# A nanobody against a Bacillota HPr protein, mutation by mutation

A lysine stood on a helix of our target, an HPr family phosphocarrier protein from Bacillota, with an arginine one turn away and hydrophobic side chains alongside. Facing it was a nanobody.

The target sequence: MTKKMQLARIEDVKAFVRFAMTRDYDMELSSGRYVVDAKSIMGIFSLDLTRPMVLTAHCDADAELDAAVAPYLYTEE

The starting nanobody: QVQLQESGGGLVQAGGSLRLSCAVSGISLSILNMYWYRQAPGKQRELVAIILRNGFISYADSAKGRFTISRDNTKNTVYLQMDNLKPEDTAVYYCNAEEGLHEYWGQGTQVTVSS

Modelled complex:
Amino acid sequence: MTKKMQLARIEDVKAFVRFAMTRDYDMELSSGRYVVDAKSIMGIFSLDLTRPMVLTAHCDADAELDAAVAPYLYTEE
Amino acid sequence: QVQLQESGGGLVQAGGSLRLSCAVSGISLSILNMYWYRQAPGKQRELVAIILRNGFISYADSAKGRFTISRDNTKNTVYLQMDNLKPEDTAVYYCNAEEGLHEYWGQGTQVTVSS
């Protein structure tokens, strides 16, 4: 499953990474050509956080994931 | 037992400086990601500064250009140098440490900036 999102503040990064580390399935964040492990705070800080990114979660439906990403969802017109 | 002990808080006039320390015992600083948070009365705790175990440093917008996080692995201590302090910096400041999902918190040190 994929979600378009943005982690604009350093506290958003920390909060999201801690959630991601609790999941048993793989997750990646991508921005342009760059793809990083969503469970790696160092990896995420290598991305351009001023731009939206795509979360790819290798899971079936997960309501906890939906709730955790909700504050960071990015919508463009 | 892992313990984090903050010190260096106090009362200071606007425009002044303080240096906070976070002494870590029971675990090597070299394997920790370290954070400074603050909480003003009636507000949510907010992240101020990050120093990761690989040396990466980042700041909240409110701290950029005025605060400097650093560490000394030989003293097992993290610092927050706070310059050009403003009344809105008044808060309890907490150090926070992470090793994976393991998380440790200090008890906090009060910083009060008078106008």
């Amino acid at each position: 499953m994929t979600k378009k999102m943005q982690l604009a503040r350093i506290e958003d990064v920390k909060a999201f990474v801690r959630f991601a580390m609790t999941r048993d399935y793989d997750m990646e964040l991508s921005s342009g050509r760059y793809v990083v492990d969503a469970k790696s705070i160092m990896g995420i800080f290598s991305l351009d956080l001023t731009r939206p990114m795509v979360l790819t979660a290798h899971c079936d439906a997960d309501a906890e994931l939906d709730a955790a990403v909700a504050p960071y969802l990015y919508t463009e017109e | 037992q892992v313990q984090l002990q903050e010190s260096g808080g106090g009362l200071v006039q606007a425009g002044g400086s303080l240096r906070l320390s976070c002494a870590v015992s029971g675990i090597s600083l070299s394997i920790l990601n370290m954070y400074w948070y603050r909480q003003a009365p009636g507000k949510q705790r907010e992240l101020v500064a990050i120093i990761l175990r690989n040396g990466f440093i980042s700041y909240a917008d409110s701290a950029k250009g005025r605060f400097t996080i650093s560490r000394d692995n030989t003293k097992n201590t993290v610092y927050l140098q706070m310059d050009n302090l403003k009344p809105e910096d008044t808060a309890v400041y907490y150090c926070n440490a992470e090793e994976g999902l393991h998380e440790y918190w200090g008890q906090g040190t009060q910083v009060t900036v008078s106008s």

All structures and outcomes here were computer predictions, and none was measured at the bench. Numbering runs sequentially along each chain, without an antibody scheme.

At the start, the nanobody's CDR3 met the target's Lys14 and Arg18, while CDR2 covered the target's Ile10, Ile41, Met42 and Phe45. Each round mutated the best nanobody so far, which we'll call the parent.

## 1. p.Glu98Phe

The binder's Glu98, in CDR3, lay against the target's Lys14 and Arg18 and formed salt bridges with both. With p.Glu98Phe, the predicted grip loosened sharply, and the parent stayed. The variant had no reliable placement, probably because a bulky, neutral ring could not replace a carboxylate between positive charges.

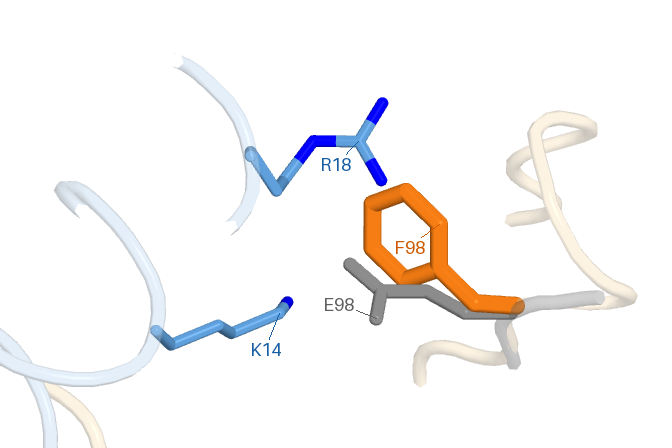
Here p.Glu98Phe is overlaid on the parent's pose, with the old side chain gray, the new one orange, and the target's Lys14 and Arg18 blue. Only one of the repeated predictions is pictured each time, with dashes for its possible hydrogen bonds; the discussion ignores those that don't recur across predictions.

## 2. p.His102Ala

The binder's His102, also in CDR3, had no lasting contact with the target. Relative to the parent, p.His102Ala was predicted to favor complex formation, and it was carried forward. Alanine made no steady contact either, but neighboring Leu101 now reached the target's Thr22. Perhaps the smaller residue let the loop settle differently.

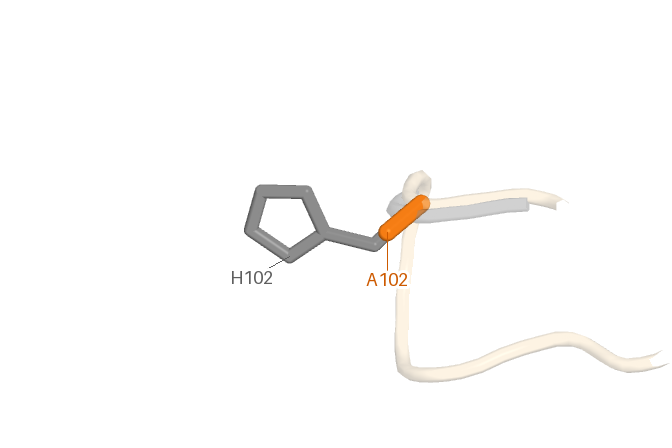
The p.His102Ala site has no target residue near enough to draw.

## 3. p.Glu98Asp

Next, p.Glu98Asp shortened the acid that bridged the target's Lys14 and Arg18. The modeled complex suggested much looser binding, so glutamate remained. No dependable arrangement emerged. The charge was unchanged, so reach may have mattered, at least in this parent.

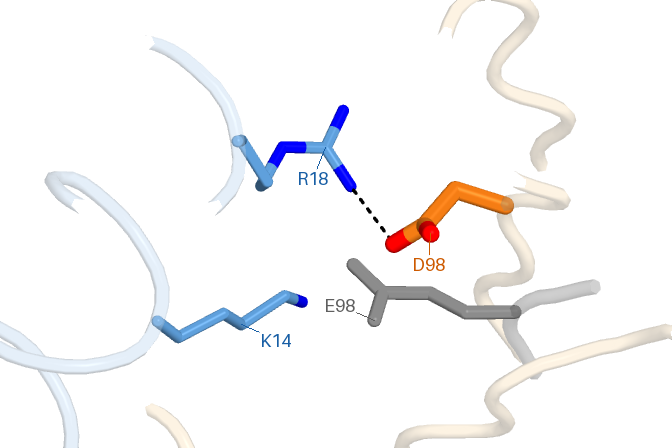
This view shows p.Glu98Asp beside the target's Lys14 and Arg18.

## 4. p.Ile50Lys

The binder's Ile50, in CDR2, rested against the target's Ile10 and Phe45. With p.Ile50Lys, the predicted interaction suffered badly, and the mutation was dropped. The complex could not be modeled with confidence. Burying a charge among hydrophobic side chains was the likely cost.

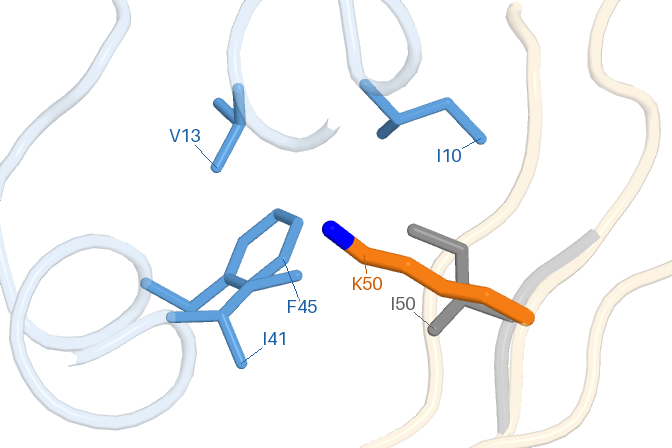
Overlaid on the parent's pose, p.Ile50Lys appears with the target's Ile10, Val13, Ile41 and Phe45.

## 5. p.Leu52Val and p.Asn96Tyr

The binder's Leu52, in CDR2, touched the target's Ile41 and Met42, while its Asn96, in CDR3, hydrogen-bonded to the target's Lys14. Together, p.Leu52Val and p.Asn96Tyr were expected to compromise binding severely, and neither was kept. The variant's position was uncertain. Valine may have fallen short, or tyrosine may have crowded the lysine; this round could not separate them.

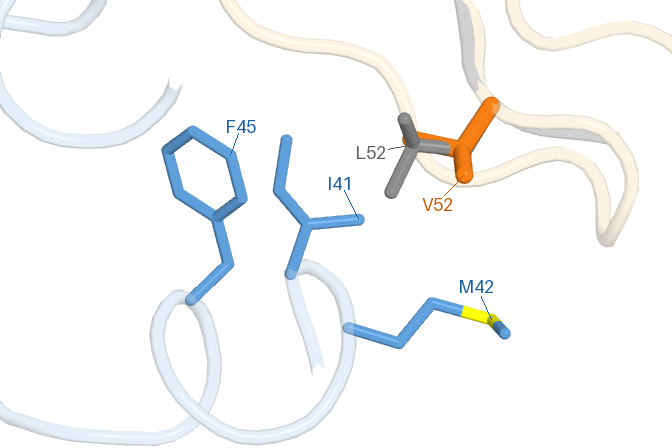
The p.Leu52Val side chain is overlaid on the parent's pose near the target's Ile41, Met42 and Phe45.

## 6. p.Leu101Ile

The binder's Leu101 touched the target's Met21 and Thr22, and its backbone hydrogen-bonded to the target's Arg18. For p.Leu101Ile, predicted binding went down, so leucine stayed. Isoleucine held on to Met21 and the hydrogen bond but lost Thr22. The binder's Tyr35 gained the target's Ile41, while its Glu98 and Glu103 fitted less closely against Lys14 and Arg18, respectively. Branching nearer the backbone may have shifted the loop.

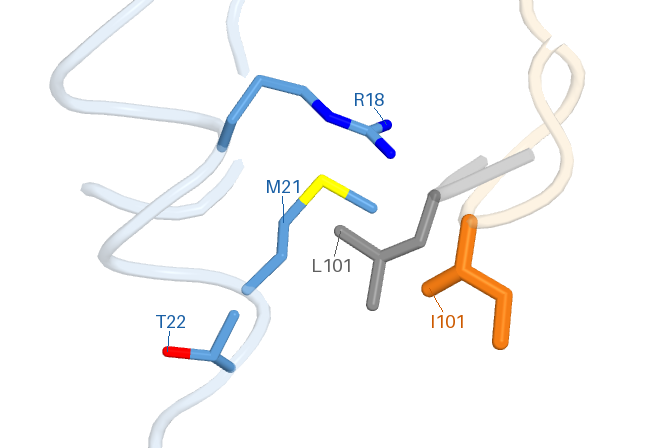
Here p.Leu101Ile is drawn with the target's Arg18, Met21 and Thr22.

## 7. p.Phe56Leu and p.Ser58Thr

In CDR2, the binder's Phe56 leaned on the target's Phe45, and its Ser58 only grazed the target's Ile10 and Phe45. With p.Phe56Leu and p.Ser58Thr, the predicted grip neither tightened nor loosened appreciably, and the parent stood. Both new residues contacted Phe45, and the binder's Leu101 added packing against the target's Arg18. Threonine's methyl group might have offset the missing ring.

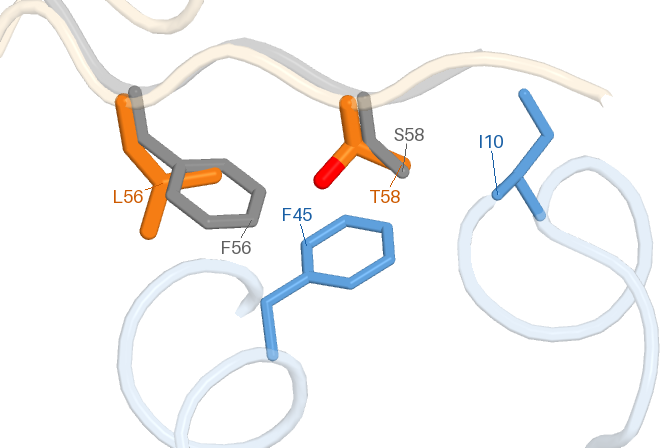
Both p.Ser58Thr and p.Phe56Leu appear with the target's Ile10 and Phe45.

## 8. p.Glu103Val

The binder's Glu103, in CDR3, formed salt bridges with the target's Lys14 and Arg18 and lay along the arginine. Relative to the parent, p.Glu103Val was predicted to disfavor complex formation and was set aside. Valine merely brushed Arg18, while the binder's Glu98 and Leu101 lost packing against the target's Lys14 and Thr22, respectively. Removing an acid presumably left the basic pair less well compensated.

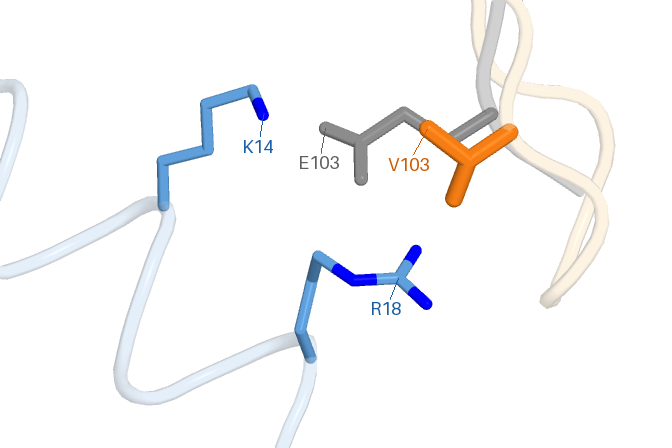
This close-up shows p.Glu103Val with the target's Lys14 and Arg18.

## 9. p.Tyr35Ser and p.Phe56Trp

The binder's Tyr35, in CDR1, lay against the target's Lys14, as its Phe56 did against the target's Phe45. The modeled complex suggested that p.Tyr35Ser with p.Phe56Trp loosened binding, and both were discarded. Serine hydrogen-bonded to Lys14, tryptophan met Phe45, and the binder's Ser58 reached the target's Ile10. However, the binder's Ile50 lost both hydrophobic partners, and its Glu103 lost the bridge to Lys14. Either size change could have been responsible.

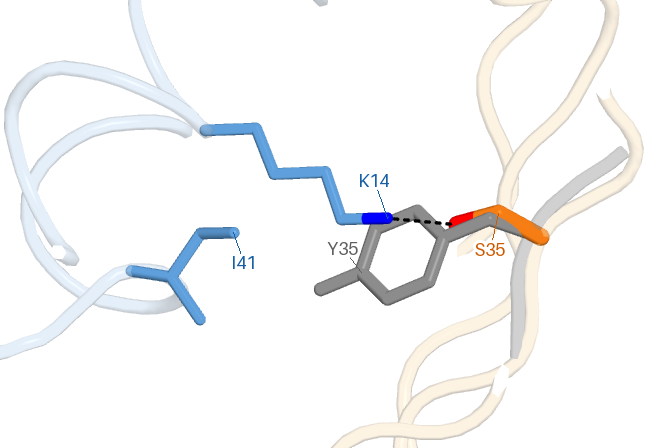
The p.Tyr35Ser site is shown with the target's Lys14 and Ile41.

## 10. p.Leu52Phe

Next, p.Leu52Phe enlarged the binder residue resting on the target's Ile41 and Met42. The predicted interaction suffered greatly, and leucine remained. The ring kept both partners and added the target's Phe45, but the binder's Glu98 let go of the target's Lys14, and its Glu103 packed less well against Arg18. Extra bulk here may have levered CDR3 out of position.

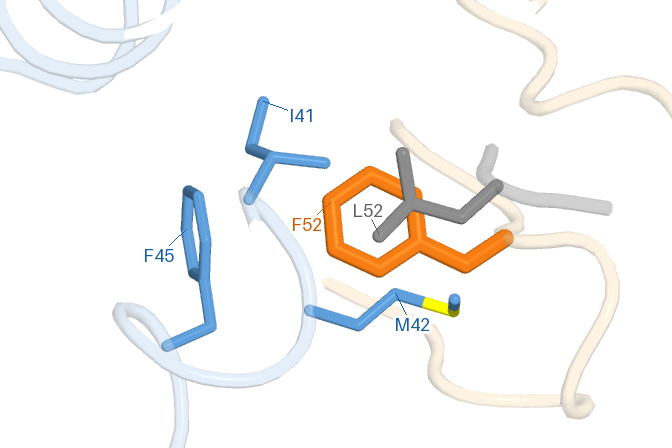
Here p.Leu52Phe appears among the target's Ile41, Met42 and Phe45.

## 11. p.Glu98Leu

The binder's Glu98 still bridged the target's Lys14 and Arg18. If p.Glu98Leu were made, binding would probably be heavily compromised, so the parent was retained. No trustworthy complex was found. Leucine is close to glutamate in size, which pointed to the missing charge.

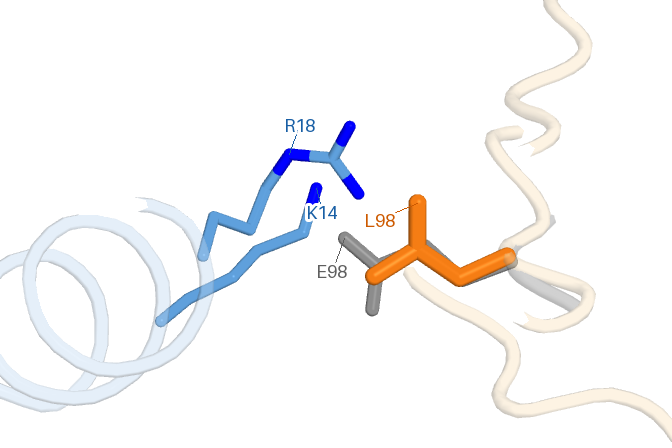
Overlaid on the parent's pose, p.Glu98Leu is drawn with the target's Lys14 and Arg18.

## 12. p.Tyr35Leu

The binder's Tyr35 had its ring against the target's Lys14. For p.Tyr35Leu, predicted binding fell, and tyrosine stayed. Leucine still touched the lysine, but the binder's Glu98 no longer nestled against it. A flat aromatic face may have positioned Lys14 better for its other partners.

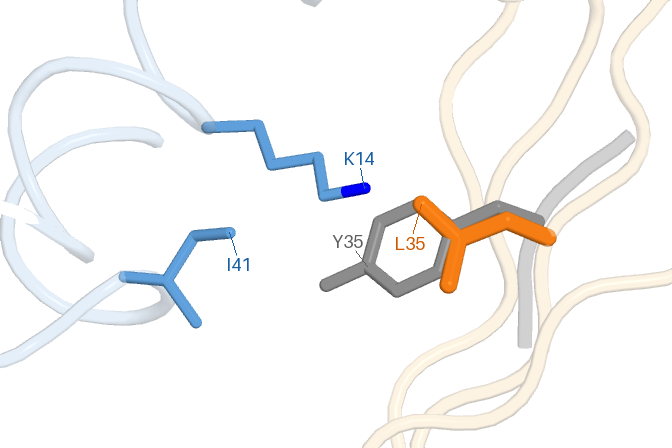
This view shows p.Tyr35Leu with the target's Lys14 and Ile41.

## 13. p.Phe56Trp

This time p.Phe56Trp came alone, replacing the binder's ring on the target's Phe45. The predicted grip loosened sharply, and the mutation was dropped. The variant found no convincing placement. The larger ring may have fitted poorly, though the contacts did not explain why it had fared less badly alongside p.Tyr35Ser.

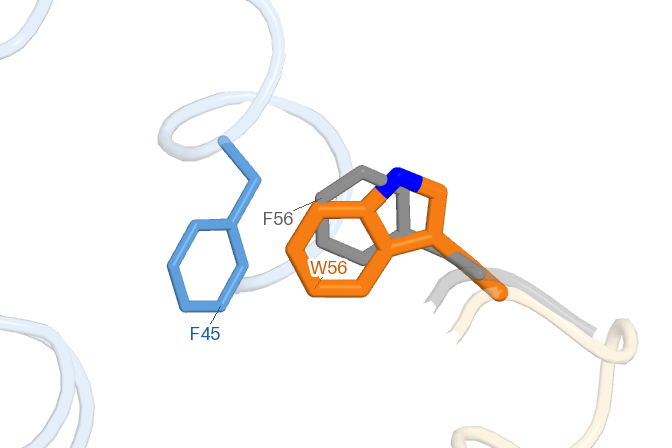
The p.Phe56Trp side chain appears beside the target's Phe45.

## 14. p.Tyr35Gln

With p.Tyr35Gln, an amide replaced the binder's ring beside the target's Lys14. Relative to the parent, this was predicted to disfavor complex formation, and it was not kept. Glutamine both touched and hydrogen-bonded to the lysine, which in turn lost its hydrogen bond to the binder's Asn96, its packing with Glu98 and its salt bridge to Glu103. The new partner apparently came at the expense of established ones.

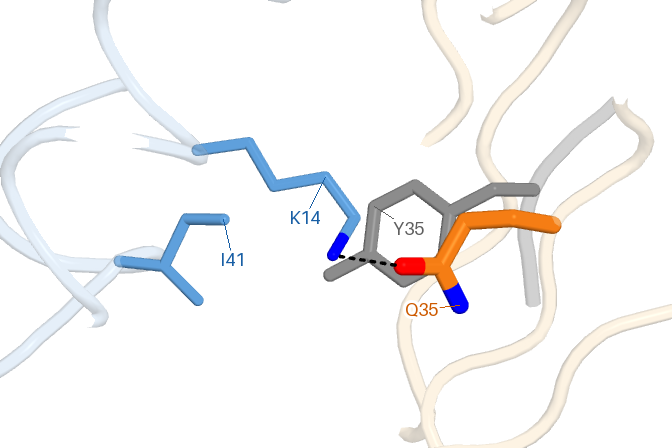
Here p.Tyr35Gln is drawn with the target's Lys14 and Ile41.

## 15. p.Tyr35Asn and p.Phe56Leu

Together, p.Tyr35Asn and p.Phe56Leu removed the binder's rings from the target's Lys14 and Phe45. The modeled complex suggested looser binding, and the parent stood. Leucine kept Phe45, asparagine hydrogen-bonded to Lys14, and the binder's Ile50 also reached the lysine. But Lys14 lost hydrogen bonds to the binder's Asn96 and framework Tyr37, along with packing against Glu98. That echoed the glutamine variant, although leucine may have contributed.

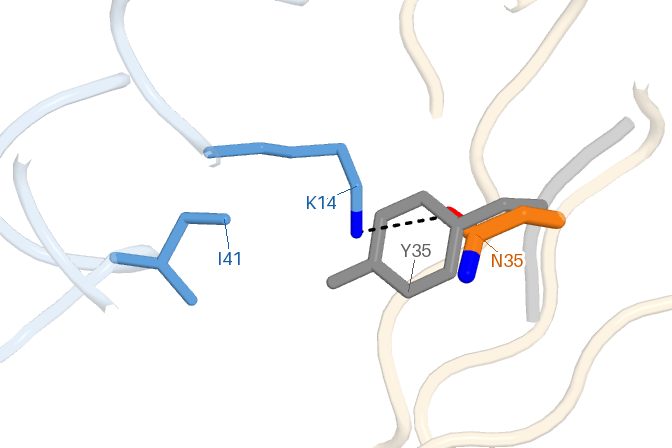
The p.Tyr35Asn site is shown with the target's Lys14 and Ile41.

## 16. p.Ser58Ala

The binder's Ser58 only skimmed the target's Ile10 and Phe45. With p.Ser58Ala, the predicted interaction benefited, and this variant became the parent. Alanine settled against Phe45, and the binder's Phe56 gained the target's Met42. Shedding a hydroxyl probably suited this hydrophobic surface.

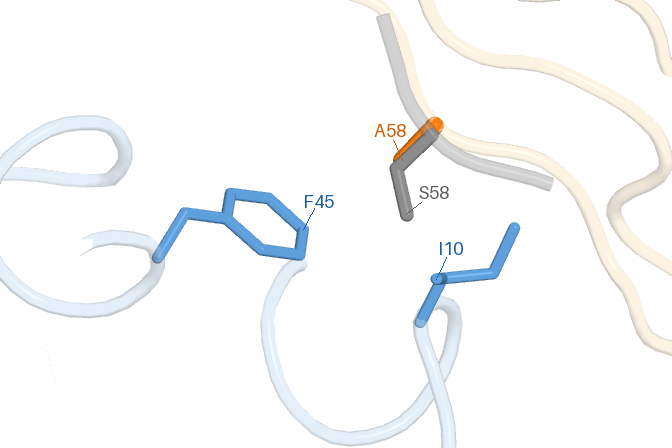
This close-up shows p.Ser58Ala with the target's Ile10 and Phe45.

## 17. p.Arg53Thr and p.Glu98Asp

In this parent, the binder's Arg53, in CDR2, had no persistent target contact, while its Glu98 bridged the target's Lys14 and Arg18. Together, p.Arg53Thr and p.Glu98Asp were expected to improve binding, and both were carried forward. Threonine lightly brushed the target's Met42. Aspartate bridged only Arg18, which gained a hydrogen bond to the backbone of the binder's Gly100. The binder's Tyr37 lost packing against Lys14, as did its Phe56 against Met42.

Remember that aspartate had fared very poorly in round 3. Here it had both Thr53 and Ala58 for company, so its effect seemed to depend on context, and neither new mutation could take the credit alone.

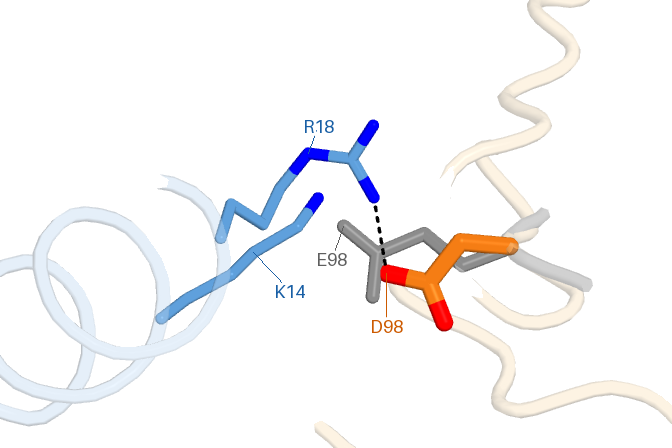
Here p.Glu98Asp appears with the target's Lys14 and Arg18.

## 18. p.Phe56Leu

The binder's Phe56 still rested on the target's Phe45. For p.Phe56Leu alone, predicted binding dropped steeply, and phenylalanine stayed. Leucine touched Phe45, but the binder's Ala58 no longer did. The ring may have held this corner together, a job that threonine at 58 perhaps partly covered in round 7.

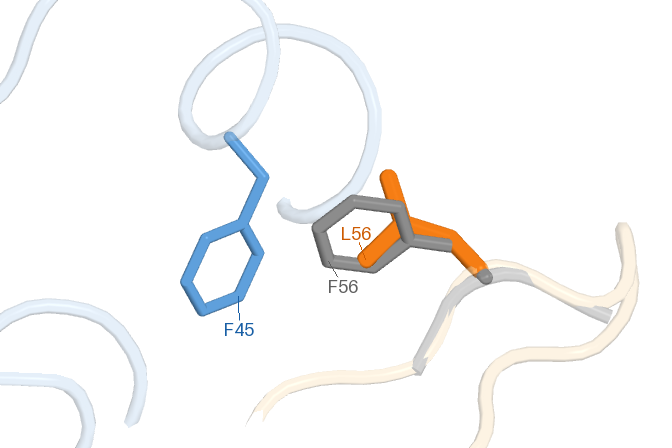
The p.Phe56Leu side chain is drawn beside the target's Phe45.

## What the predictions favored

The best design came from round 17 and carried p.Arg53Thr, p.Ser58Ala, p.Glu98Asp and p.His102Ala. Its predicted binding was far better than the starting nanobody's, with moderate confidence in the modeled interface.

Its sequence: QVQLQESGGGLVQAGGSLRLSCAVSGISLSILNMYWYRQAPGKQRELVAIILTNGFIAYADSAKGRFTISRDNTKNTVYLQMDNLKPEDTAVYYCNADEGLAEYWGQGTQVTVSS

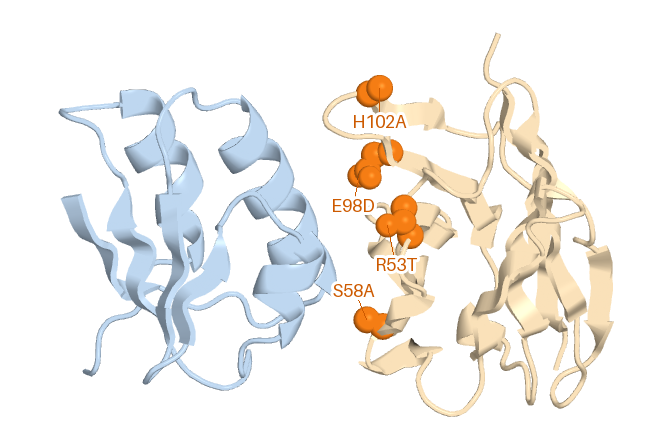
The final complex shows the target in pale blue, the binder in pale orange, and side chains that differ from the start as orange spheres.

Around the target's Lys14 and Arg18, the predictions favored acids at binder positions 98 and 103, with aspartate at 98 succeeding only in the later setting. They preferred Tyr35 against the lysine, where the binder's Tyr37 and Asn96 supplied hydrogen bonds. The backbone of the binder's Gly100 and Leu101 held the arginine, and leucine did better than isoleucine beside the target's Met21. Next door, alanine was favored over histidine at binder position 102.

Over the target's Ile10, Ile41, Met42 and Phase-forming hydrophobic neighbors such as Phe45, the predictions favored nonpolar side chains of the right size: the binder's Ile50, Leu52, Phe56 and Ala58. They argued against a charge at 50, larger rings at 52 or 56, trading away the rings at 35 or 56, and hydrophobic replacements for the acids. A new contact was a poor bargain when it disturbed the partners already gathered around the target's Lys14.